User: The target is a bacterial polyisoprenoid-binding protein.

Target sequence: MNWKIDPTHSEVTFGVRHMMVATVRGRFEAFDATIELDPQQPELATVTATVDVASLATGNADRDTHLRSTDFFDAEQYPTMTFVSQHVERDGAEALTIHGALTIRNITHQVALRGEFSGPVAHLAGGTAIGLSLAGEIDRELFGLTWNAPIEAGGVLIGKKVKIGIEADLIGAQQVSETAPAA

Starting minibinder: GAELLISLFDQHTKTGSKRNAERIAARISREFEAANDSAKKEFLLYRIAWLKRQGLGHWAFELEEMARNL

A model of the two together, with the target as the first chain:
Amino acid sequence: MNWKIDPTHSEVTFGVRHMMVATVRGRFEAFDATIELDPQQPELATVTATVDVASLATGNADRDTHLRSTDFFDAEQYPTMTFVSQHVERDGAEALTIHGALTIRNITHQVALRGEFSGPVAHLAGGTAIGLSLAGEIDRELFGLTWNAPIEAGGVLIGKKVKIGIEADLIGAQQVSETAPAA
Amino acid sequence: GAELLISLFDQHTKTGSKRNAERIAARISREFEAANDSAKKEFLLYRIAWLKRQGLGHWAFELEEMARNL
């Protein structure tokens, strides 16, 4: 059974330590995902997701431009990030871990996203919906995000660990009204 | 006040050792969390000024917000 992400009720977020004492938080405004899932056997699910890198927003336009530049994502050369699931573990009745390949800038590493699903439930517009709440963590330097400001020795200006948050509403194929935005 | 935090930050910016930089960064985080509000604010203002001198003022927003709330 195929599910489409509902972009108006979903979020892809990130957080990173800044100057050892603060956290910079951002989101990606444009993304898409294709999910194959049997709600009775969620551990057999497959997920393919794309995120439009240029859609990042951290609340400061000049910083967002810097993050899109060759110092960071280089969005002109590498416009999308992708995630392709490889293995899903069921950790409890509604708890799961999704292992998969994350690609940023053309560099691919395996990551784990942990969290919970909910549903299936009836949707007010008809059909069914599933909720998915996931969190993960990456070392940004493994993906070439290694900006070398004079103080970046050891990642102090911007921490190496990036926390990823995903809140997704998934709509069953019977709910055909919108295509999820391209990543 | 913030003298220890400022000294640790200055040492961090000058070390050539990644291991040493990580150790100092971890200590800055611990010392900041333990500091009183006056020391925290003084350190944040020092860090904001430092970022602006590096042409990195667009990265100071969260520090400015934190300092205003102390």

All structures and binding effects here are computed, and none has been tested experimentally. Is the T15S, L56N, H58E, L63W variant predicted to bind worse?

Expert: Yes, worse. In the binder's fourth helix, Glu58 keeps a hydrogen bond to target His66 but loses histidine's packing there. Asn56 and Trp63 add contacts, yet binder Leu51 leaves target Met19 and binder Trp59 stops packing on target His18, possibly through crowding. The starting design remains the reference.

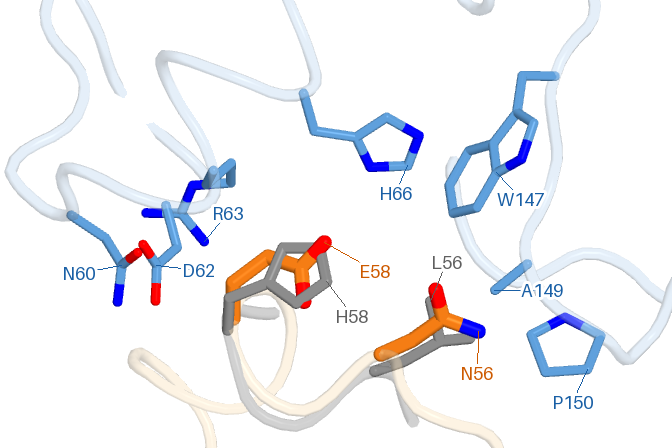
H58E and L56N near target Arg63, His66 and Trp147, with old side chains gray, new ones orange and target residues blue. Dashes in these pictures mark polar contacts in a single prediction; the text follows the consensus of the predictions, so the two can differ.

User: What is the predicted net effect of R47Q with E62D?

Expert: A large gain, making this the reference. Gln47, in helix three, keeps arginine's hydrogen bond to the target's Met19 backbone. Asp62, in helix four, keeps the salt bridge to target Arg63. Shorter side chains may make these bonds with less flexibility to lose, but the contacts don't explain so large a gain.

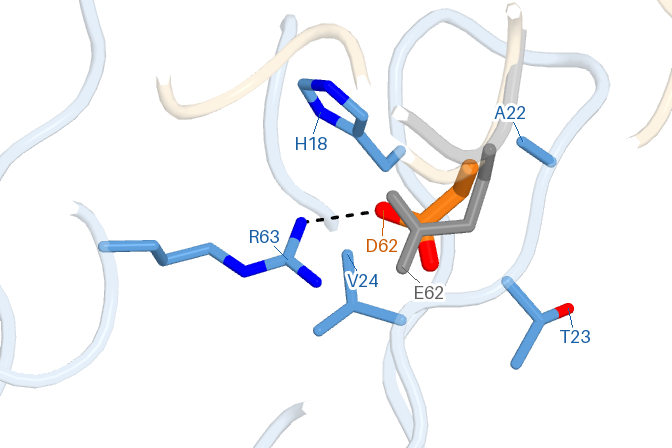
E62D beside target Val24 and Arg63.

User: Assess whether H12V, T13V, T15E and M66L damage predicted binding.

Expert: They don't; predicted binding is stable. Val12, in helix one, gives up histidine's hydrogen bond to the target's Val156 backbone, and Leu66 only grazes target Val21. Those lost contacts seem dispensable here. The reference stays.

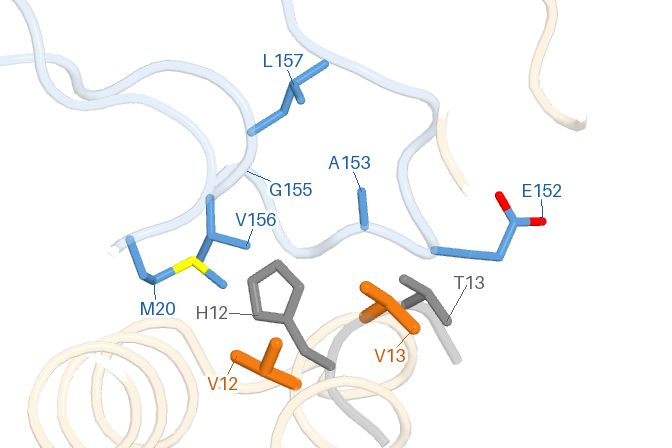
H12V and T13V near target Met20, Glu152 and Val156.

User: Classify predicted binding after L44W and W59N as increased, decreased or unchanged.

Expert: Greatly decreased, with no reliable pose. Binder Trp59, in helix four, normally nestles among target His18, Val24, Arg63, Leu67, Phe72 and Ile158. Asparagine probably cannot fill that space, though added bulk at binder position 44 may also matter.

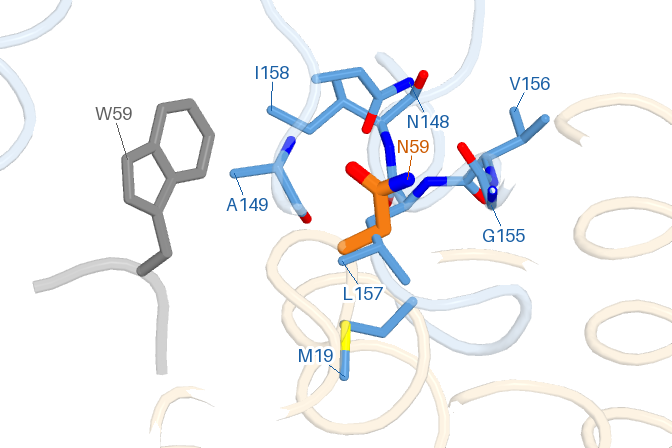
W59N overlaid on the reference pose, near target Met19, Leu157 and Ile158.

User: Is the I28K, L44I, W59Y, D62S variant expected to bind worse?

Expert: Yes, far worse, and its placement is uncertain. Tyr59 is aromatic but smaller than tryptophan, Ser62 cannot form the salt bridge, and Lys28 puts charge where isoleucine meets target Met20. Any could contribute.

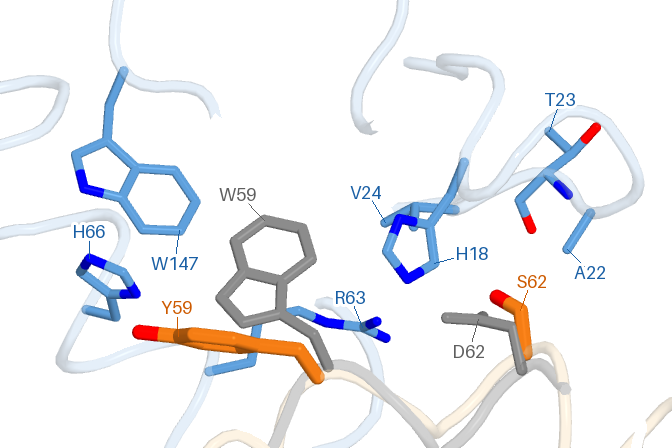
W59Y and D62S overlaid on the reference pose, near target Val24, Arg63 and His66.

User: What net effect is predicted for A25Y, H58Q, D62H and M66F?

Expert: A large loss, without a dependable pose. The binder gives up its acidic partner for target Arg63, while larger rings at positions 25 and 66 may crowd target Met20 and Val21.

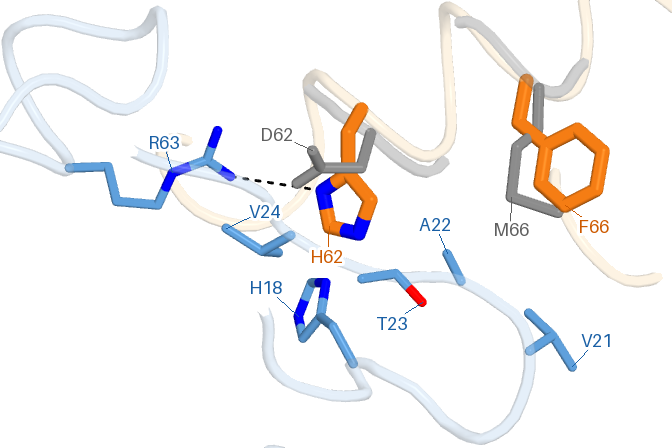
D62H and M66F near target Val21, Val24 and Arg63.

User: Assess whether H12N with L51W damages modeled binding.

Expert: It does; modeled binding suffers badly. Trp51, in helix three, reaches beyond target Met19 to His18, Ala149, Leu157 and Ile158. However, binder Gln47 loses its backbone bond to Met19, suggesting that the ring displaces its neighbors. Asn12 keeps histidine's hydrogen bond but not its packing.

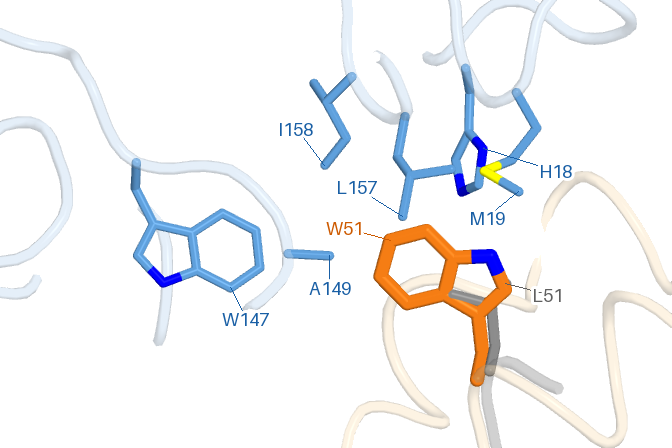
L51W among target His18, Met19 and Leu157.

User: How would you classify predicted binding with F32S and F43E?

Expert: Sharply decreased, with no trustworthy pose. Binder Phe32, in helix two, covers target Val21, which binder Phe43 also brushes. Polar replacements suit that greasy spot poorly and might also loosen the binder's core.

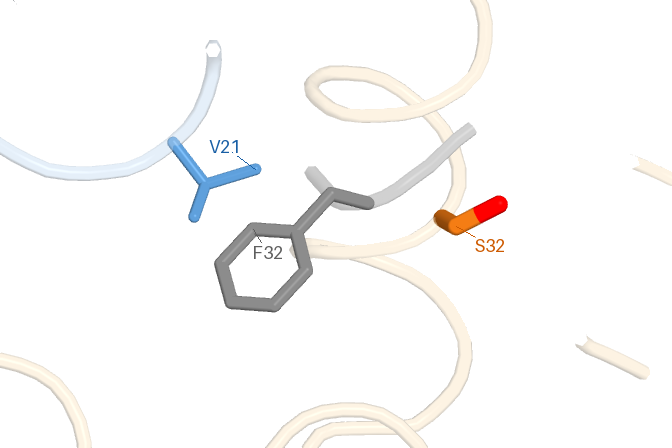
F32S overlaid on the reference pose, beside target Val21.

User: Is the L51M, L63M variant predicted to bind worse?

Expert: Yes, worse. Both methionines still lie against target Met19, and binder Met51 adds target His18, so the contacts don't explain the decline. Leucine's less flexible, branched shape may fit better.

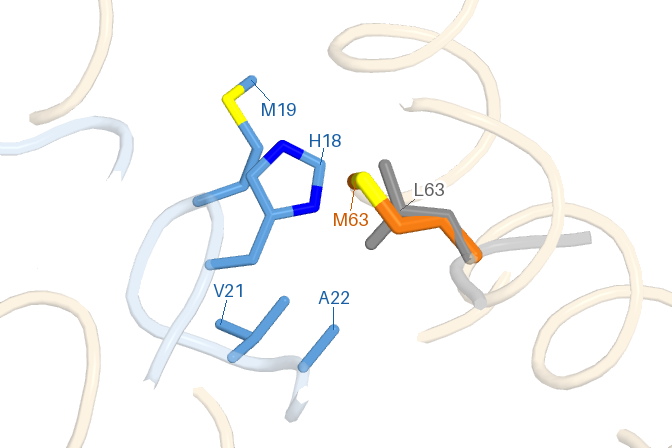
L63M near target His18 and Met19.

User: What is the expected net effect of E22D, A25I, F32Y and L51A?

Expert: A large loss. In helix two, Ile25 and Tyr32 retain contact with target Met20 and Val21, while Asp22 no longer reaches target Lys160. Ala51 scarcely meets target Met19, plausibly leaving a hydrophobic gap.

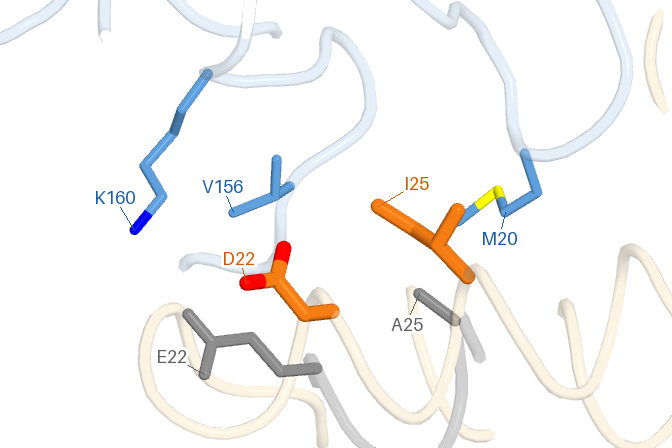
A25I and E22D near target Met20, Val156 and Lys160.

User: Assess whether E22Q, Q54Y, W59I and D62Y damage predicted binding.

Expert: They do, severely, and no pose is well supported. Ile59 is hydrophobic but lacks tryptophan's broad ring and its hydrogen bond to target His66. The binder's salt bridge to target Arg63 is also impossible, so the causes are entangled.

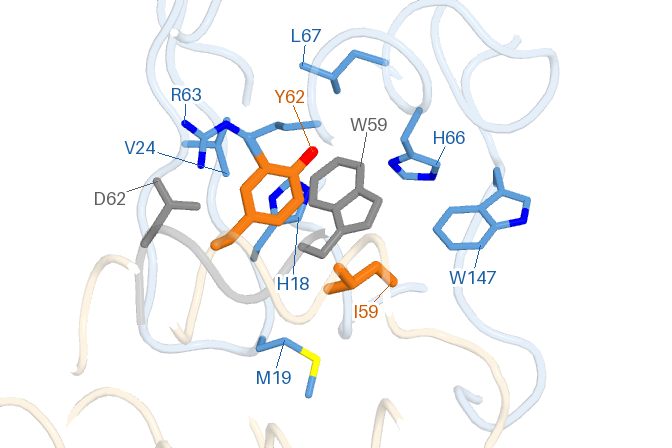
W59I and D62Y near target Val24, Arg63 and His66.

User: Classify the predicted effect on binding of H12F, T15E, G16P and A25G.

Expert: Increased, and this becomes the reference. Phe12 trades histidine's hydrogen bond for wider hydrophobic contact, adding target Leu157 to Met20, Gly155 and Val156. In the following binder loop, Glu15 bonds backbone to backbone with target Gly154, perhaps steadied by Pro16. Gly25 mostly withdraws from target Met20, while binder Phe61 gains target Gly59 and Asn60. No edit can be credited alone.

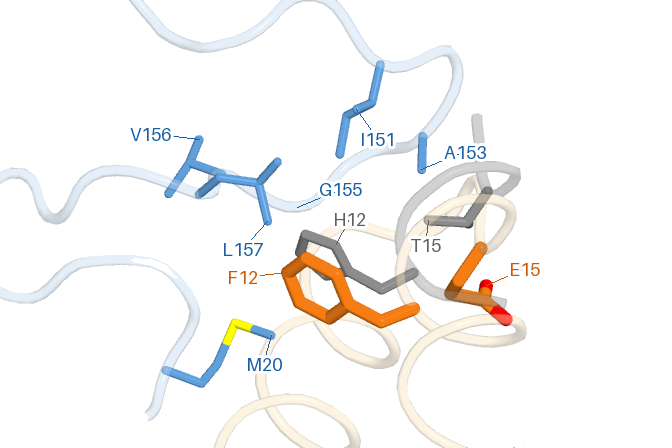
H12F and T15E near target Met20, Gly155, Val156 and Leu157.

User: Is the L44D, Q47N, L51F, L63I variant expected to bind worse?

Expert: Yes, far worse, and the binder shifts. Asn47 and Ile63 both lose target Met19, as does binder Phe9, although Phe51 gains target His18 and Leu157. Asparagine may be too short for glutamine's backbone bond.

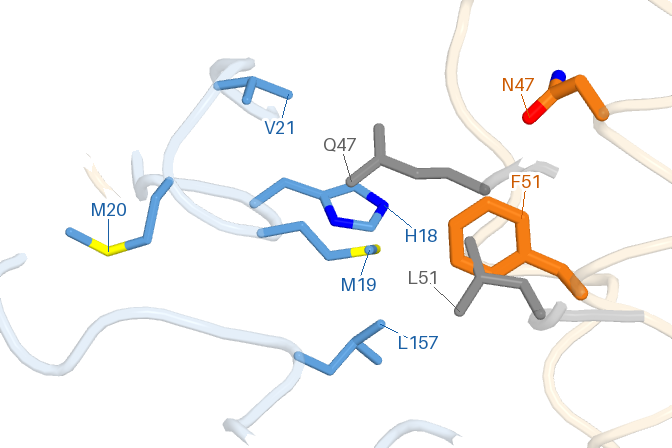
L51F and Q47N near target His18, Met19 and Leu157.

User: What net effect is predicted for S29V with W59Q?

Expert: A large loss. Gln59 holds only target His18, abandoning the rest of tryptophan's pocket. Val29, in helix two, touches target Met20 but lacks serine's hydroxyl for bonding to its backbone. The emptied pocket is a likely cause, though not an isolated one.

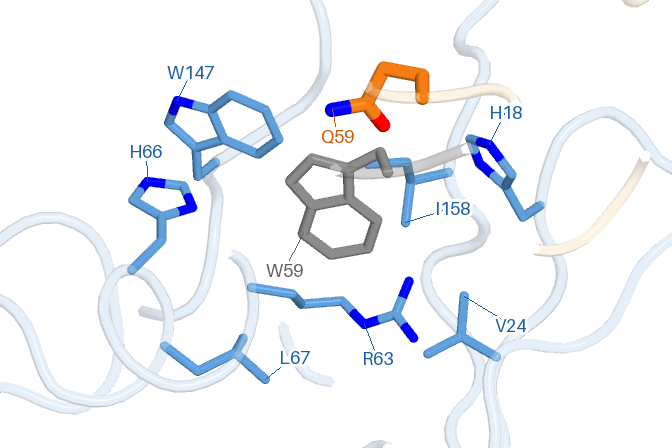
W59Q near target His18, Leu67 and Ile158.

User: Assess whether K14F, K18P, F32L and F61K damage modeled binding.

Expert: They do; modeled binding suffers greatly. Lys61 keeps only target Asn60, and Leu32 still meets target Val21. Pro18 removes a positive charge near target Lys160 but may distort the adjoining binder loop: Glu15 loses its backbone bond, and Phe12 loses target Gly155 and Leu157.

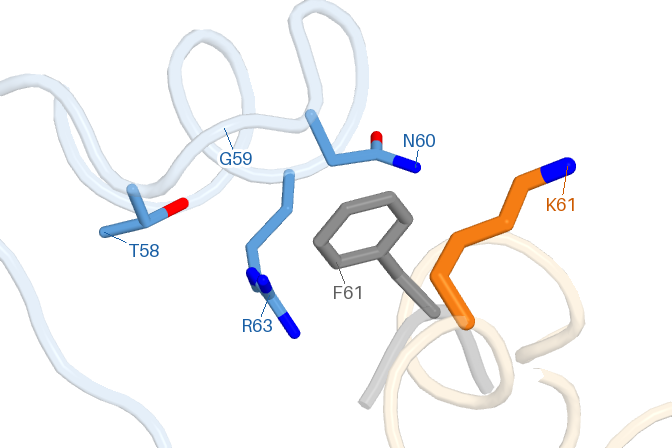
F61K near target Gly59, Asn60 and Arg63.

User: How would you classify predicted binding with K18H, Q47R, L51Y and M66Q?

Expert: Greatly decreased, with no reliable pose. Arg47 undoes an earlier edit, Tyr51 adds bulk beside target Met19, and Gln66 brings a polar group to target Val21 and Ala22. Their shares cannot be separated.

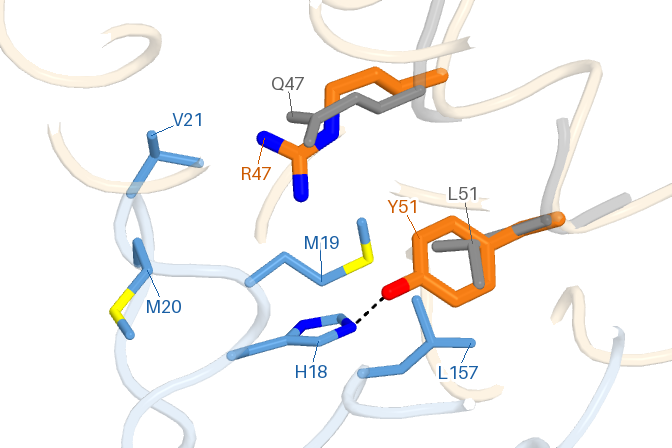
L51Y and Q47R near target Met19 and Val21.

User: Is the T13L, F61G variant predicted to bind worse?

Expert: No, about equally. Leu13, in helix one, gains hydrophobic contact with target Ile151 and Leu157, while Gly61 gives up target Gly59 and Asn60. The effects may cancel, or both may be small. The reference stays.

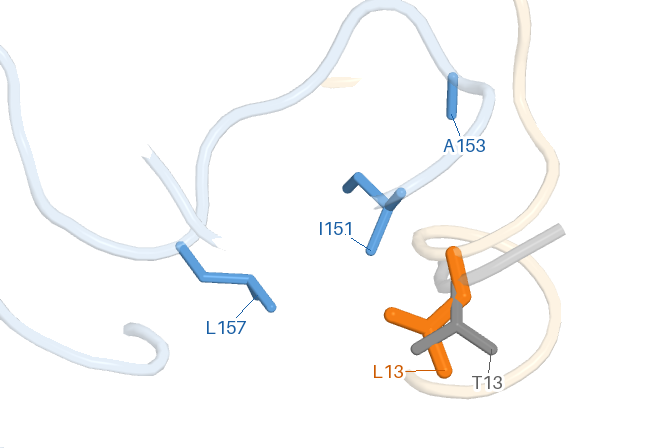
T13L near target Ile151 and Leu157.

User: What is the expected net effect of F32Y, F61T, D62Y and L63Y?

Expert: A large loss. Thr61 and Tyr62 hydrogen-bond to target Arg63, but the salt bridge is gone. Tyr63 bonds to target His18, while binder Trp59 loses its backbone bond to that residue. The new bonds apparently don't repay those they replace.

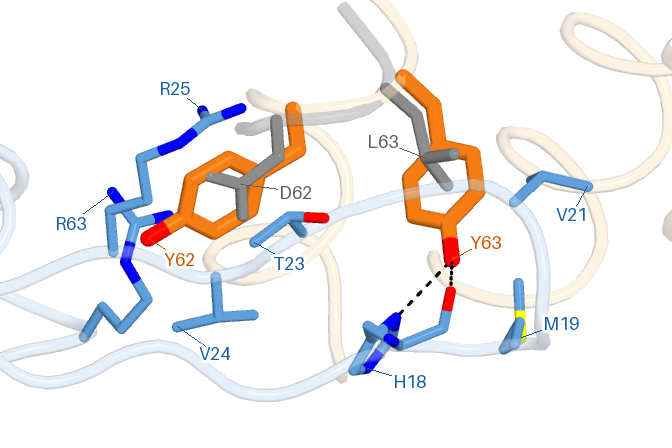
D62Y and L63Y near target His18, Met19 and Arg63.

User: Which design is best overall, and what does this target want?

Expert: The best carries R47Q, E62D, H12F, T15E, G16P and A25G. It has a confidently modeled interface and is predicted to bind far better than the start.

Final sequence: GAELLISLFDQFTKEPSKRNAERIGARISREFEAANDSAKKEFLLYQIAWLKRQGLGHWAFDLEEMARNL

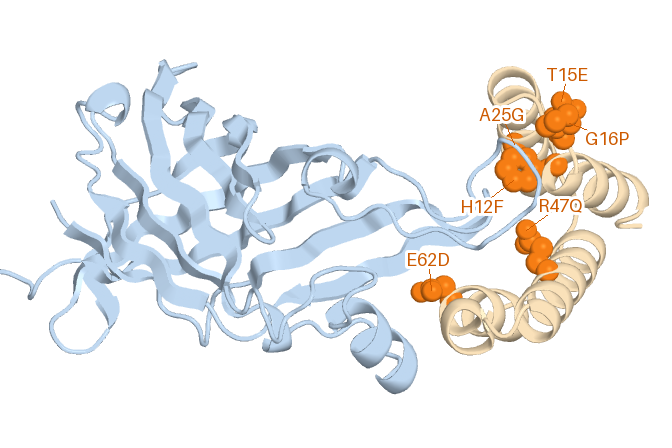
The final complex, with the target pale blue, the binder pale orange and changed side chains as orange spheres.

The predictions favor a hydrophobic cradle for the target's Met19, Met20 and Val21, built from binder Phe9, Phe12, Ile28, Phe32, Leu51 and Leu63. Binder Gln47 and Ser29 supply polar groups for that loop's backbone. In helix four, they favor tryptophan at 59 to fill the pocket, histidine at 58 against target His66, and aspartate at 62 opposite target Arg63. Binder positions 13, 15 and 61 appear more tolerant.

Since every step combines edits, the warnings are inferences: avoid shrinking binder Trp59, removing the acid at 62, replacing the leucines at 51 and 63, or putting small polar residues over target Val21. Extra contacts from bulky rings are no guarantee of better predicted binding, especially when neighboring hydrogen bonds are lost.